A tryptophan juts from a helical stretch of the target, a polyketide cyclase from Actinomycetes. Leucines, prolines and a valine line the same surface, which ends in a cluster of charged residues, and a short loop lies alongside.

The target's sequence is MPTVRRTVTTTAPPTRVLPYLLDFENAVEWDAGTVTCELLSGDGSPGTVWHNVSKFAGRTVDLDYTLESVADHGFVIVGRNETTTSRDTITVSPDGAGSSVDYTAEFSFTGLGRWLWPVAMPLLSKLGNDTARTLKSALDRL

The starting design, a 64-residue minibinder, is DIKEFAKELMKPLLELYEGFKEEVEEKRKNNDDDDDEEEDEEFDEIIFKAFRYYYYFLQYLINQ

All structures and binding effects here come from computation, with nothing measured. Two binder helices meet the site, the first contributing positions 5 to 27 and the second 36 to 54; any residue numbered above 54 is the target's. Each mutant is built on the best design so far, the template.

We begin with F5Y/E23V/D44L/F51A. Binder F5 rests on target L112 and W115, E23 hydrogen-bonds to the loop backbone at A57 and G58, D44 pairs with K126, and F51 covers V119 and L123. Predicted binding is far worse than the template's. No reliable pose emerges, plausibly because polar anchors and hydrophobic bulk go together.

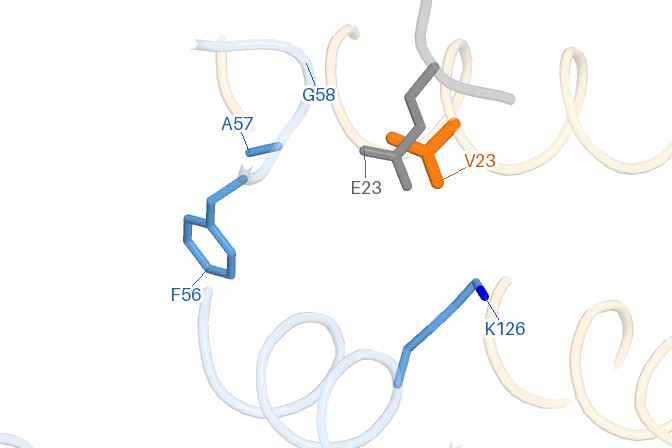
E23V near target F56, A57, G58 and K126, with the old side chain gray, the new orange and the target's residues blue. Dashes in these pictures mark polar contacts in a single prediction; the text follows the consensus of the predictions, so the two can differ.

E8D/D44P/A50V changes that same K126 partner, plus E8, which grazes target L112, and A50, which grazes P118, V119 and P122. With these installed, the binder is expected to prove far inferior. V50 reaches V119, but the salt bridges to K126 and from D40 to R133 disappear. Proline may also distort the second helix.

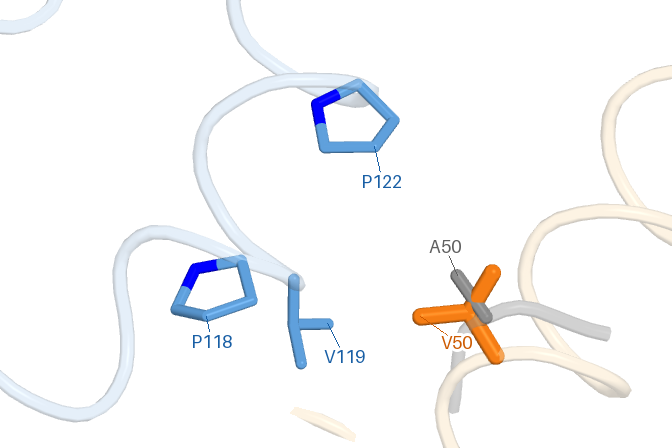
A50V beside target P118, V119 and P122.

E23V/K27W/I47L/Y54W replaces the loop-binding glutamate; K27, near target K126; I47, on P122, L123 and K126; and Y54, which lies on P118 and V119 and hydrogen-bonds to the W115 backbone. The computed result is a large regression, without a trustworthy pose. Valine cannot make glutamate's hydrogen bonds, which may contribute.

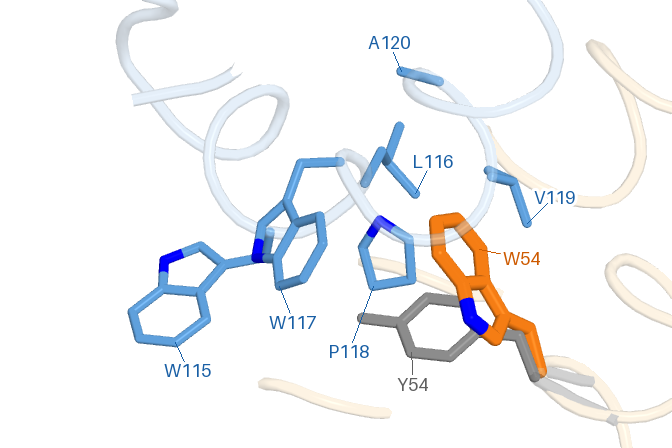
Y54W laid onto the template's pose, along target W115 to A120.

E8K/E23D/F51A reverses a charge near target L112, shortens the loop ligand and removes the ring over V119 and L123. The modelled target is engaged far worse than by the template. D23 keeps both hydrogen bonds, whereas A51 loses L123 and F20 loses its backbone bond to A57. A cavity at 51 is a likely contributor.

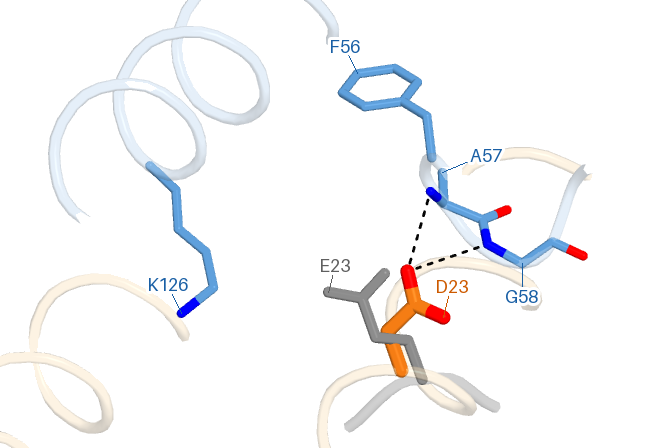
E23D with target F56, A57, G58 and K126.

F5L/E15D/E23Q/F43M alters the ring on target L112 and W115, a glutamate brushing R59, the loop ligand, and F43, which lies against S125 and K126. If we introduce these, we see tighter predicted binding, and this mutant becomes the template. L5 keeps W115, Q23 keeps both loop bonds, and M43 adds P122. Elsewhere, E8 settles on L112, L9 on L116 and D36 on R133. Flexible methionine may fit the target helix better, though no substitution is isolated.

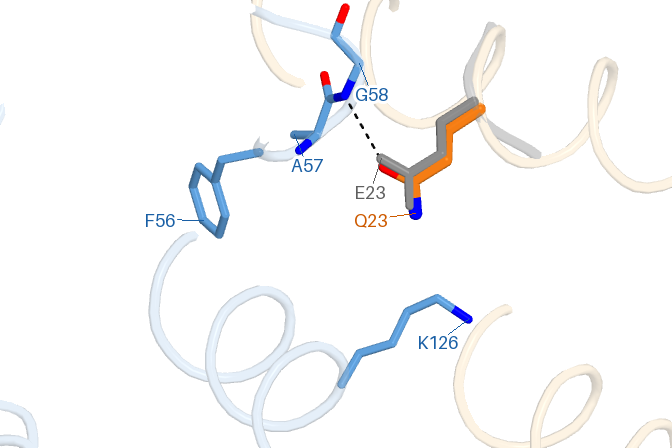
E23Q with target F56, A57, G58 and K126.

L13K/K27H/E39M/F51V involves L13, on target L116 and V119, the lysine near K126, E39, which has no stable partner, and the ring on V119 and L123. Computed binding is much worse than the new template's, with no dependable pose. Burying a charge while shrinking F51 probably spoils the hydrophobic center.

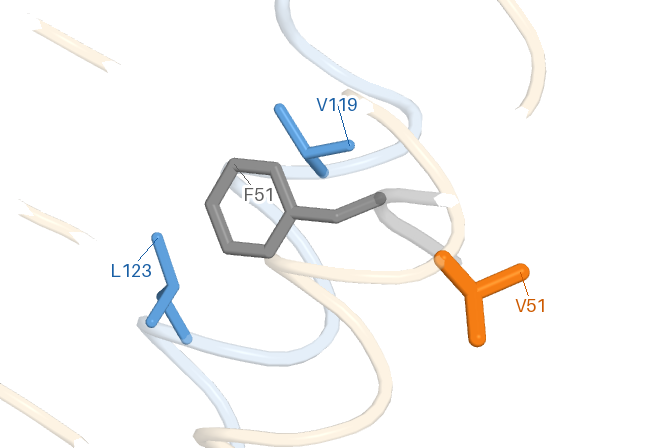
F51V laid onto the template's pose, by target V119 and L123.

In E18V/F20Q/D44I/A50L, the outgoing F20 lies on target L123 and K126, D44 pairs with K126, and E18 and A50 only skim R59 and the helix, respectively. The binder is predicted to be greatly inferior. Q20 keeps L123 but loses K126, I44 touches K126, and L50 meets P122. The lysine presumably misses both its ring and its counter-charge.

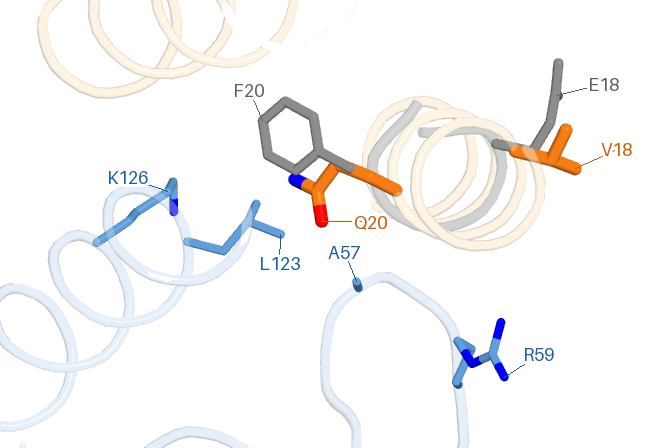
F20Q and E18V among target A57, R59, L123 and K126.

L9F/D40P/I47F changes the leucine on target L112, W115 and L116, the aspartate paired with R133, and the isoleucine on P122, L123 and K126. This computes as a steep regression, and the pose is uncertain. The rings may be too bulky, or proline may disrupt the helix.

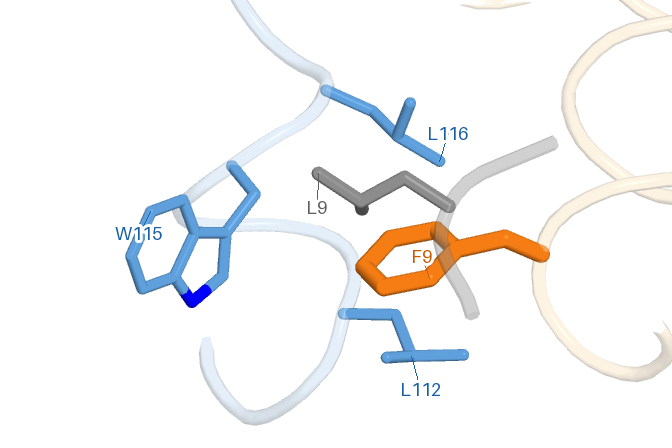
L9F beside target L112, W115 and L116.

F20E/E39D/Y54A removes the rings on target L123 and K126 and on P118 and V119, and shortens the unengaged E39. With these in place, predicted engagement is far poorer. E20 holds no lasting contact, A54 retains only V119, and Q23 loses its bond to A57. Both aromatics seem to help seat the binder.

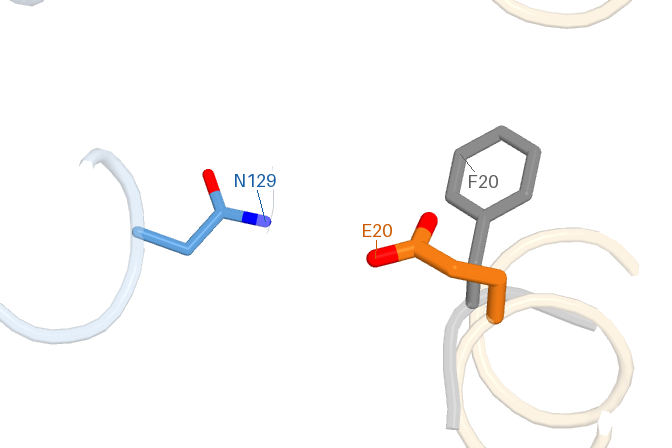
F20E near target N129, with the old binder laid onto the new pose.

L9K/E39Q/I47T puts polar groups where L9 meets target W115 and its flanking leucines and where I47 meets P122, L123 and K126, and neutralizes the free E39. We see much looser modelled binding and no convincing pose. Lysine and threonine would probably shed water here without finding good partners.

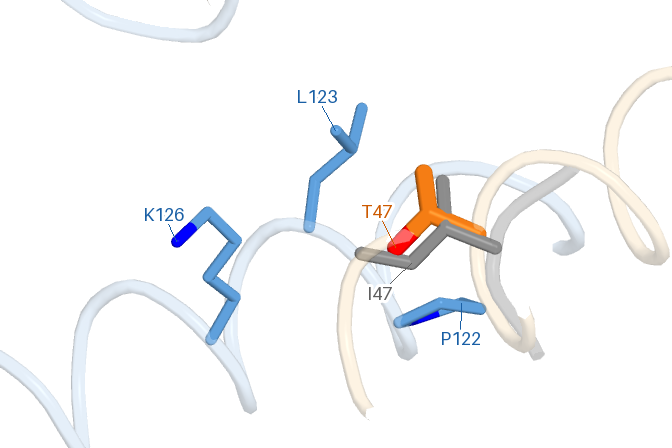
I47T beside target P122, L123 and K126.

E8D/L9V/D44F shortens two residues touching target L112 and replaces the acid paired with K126. Expected binding is far worse than the template's. Without a credible pose, I can only suspect the missing salt bridge and valine's shorter reach.

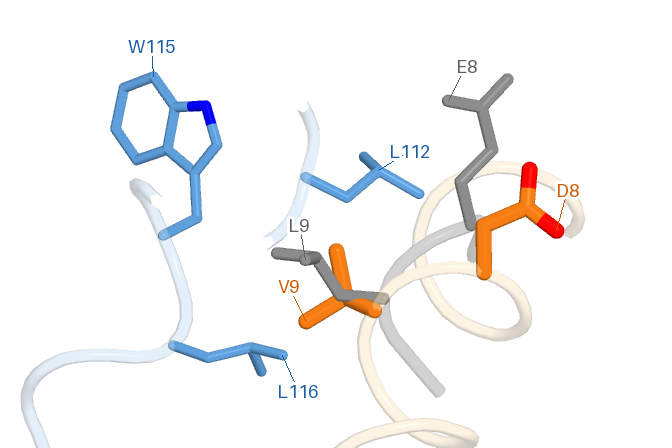
L9V and E8D laid onto the template's pose, by target L112, W115 and L116.

L5P/L13M/Y54R acts around the target tryptophan: L5 touches W115, L13 covers L116 and V119, and Y54 bonds to the W115 backbone. The modelled binder proves markedly inferior. The pose shifts, P5 disengages, M13 loses V119, and R54 contacts W115 without the hydrogen bond. A new salt bridge from D15 to target R59 apparently cannot compensate.

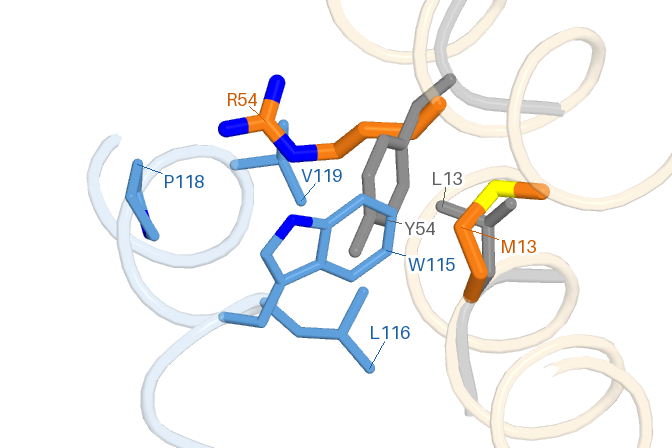
Y54R and L13M near target W115, L116, P118 and V119, with the old binder laid onto the new pose.

F20Y/E22R/E39P/D44S changes the ring on target L123 and K126, the free E39, and two acids, E22 paired with R59 and D44 with K126. The prediction is a regression, though a milder one. Y20 trades K126 for packing against A57, and both salt bridges vanish, which may explain the decline.

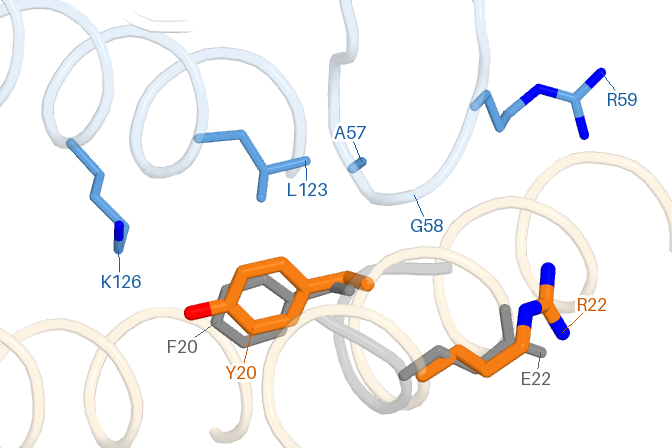
F20Y and E22R among target A57, G58, R59, L123 and K126.

F20L/E39I/I47V trims two residues that share target L123 and K126, and makes the free position 39 hydrophobic. The target is engaged far worse in the prediction. V47 keeps isoleucine's partners while L20 loses K126, so suspicion falls on the missing ring, although I39 cannot be excluded.

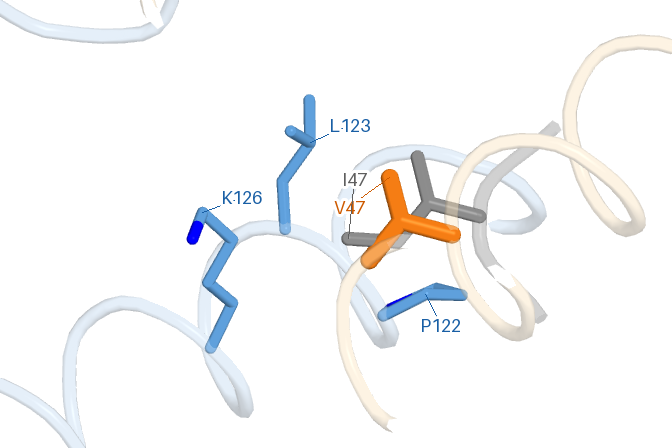
I47V beside target P122, L123 and K126.

L9D/P12F/F20L replaces the leucine against target W115, the proline on L116 and the ring on L123 and K126. Here we see much looser computed binding, and the binder cannot be placed reliably. A carboxylate among the target's leucines is a likely cost.

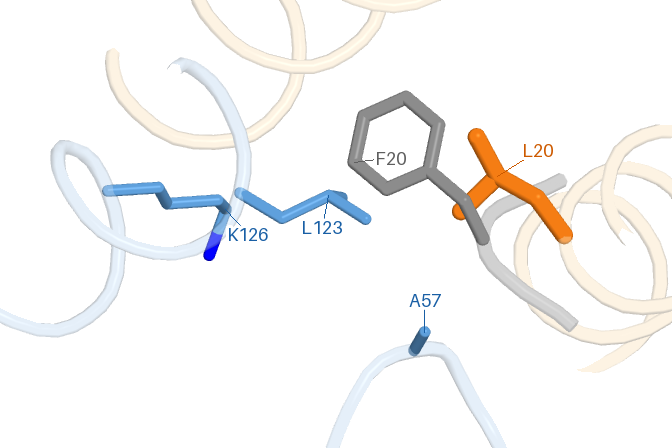
F20L with target A57, L123 and K126.

K27E/I47V/A50S changes the lysine near target K126, the isoleucine on P122, L123 and K126, and the alanine skimming P122. Predicted binding is better than the template's, and the substitutions are kept. E27 forms a salt bridge with K126, despite lying near target D130, and S50 rests on P122. V47 gives up K126, and Q23 its bond to G58. Turning repulsion into attraction is the most plausible gain, but K27E is never tested alone.

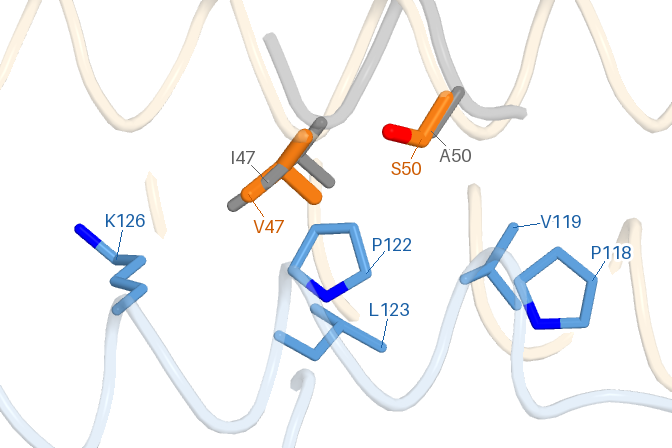
I47V and A50S among target P118, V119, P122, L123 and K126.

That mutant is the best design overall, carrying F5L/E15D/E23Q/K27E/F43M/I47V/A50S relative to the start, and its interface is confidently predicted.

Its sequence is DIKELAKELMKPLLDLYEGFKEQVEEERKNNDDDDDEEEDEEMDEIVFKSFRYYYYFLQYLINQ

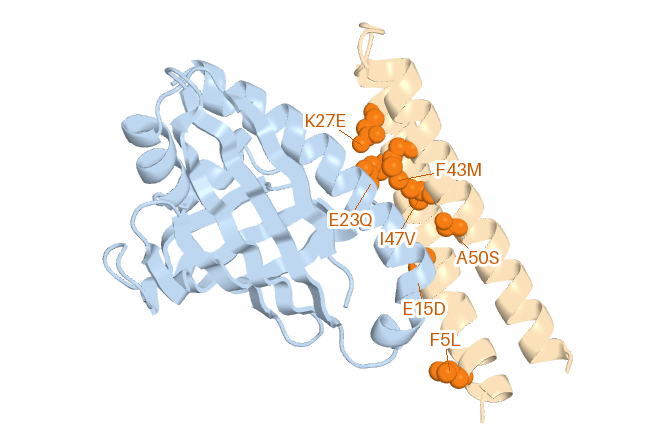
The whole final complex, with the target pale blue, the binder pale orange and the side chains that differ from the start as orange spheres.

Because the substitutions come in groups, preferences at single positions are inferences. The predictions favor a continuous hydrophobic face: binder leucines at 5, 9 and 13 over target L112 to V119, aromatic F20, F51 and Y54 over P118, V119 and L123, and methionine at 43 with valine or isoleucine at 47 around P122. Position 50 does best small, and 23 suits a polar side chain, such as glutamine, that can bond to the target's loop backbone.

At the charged end, they favor binder acids at 27 and 44 for target K126, and at 36 and 40 for R133. They argue against charges in the hydrophobic face, shrinking the three aromatics, adding prolines to the helices, and giving up D44.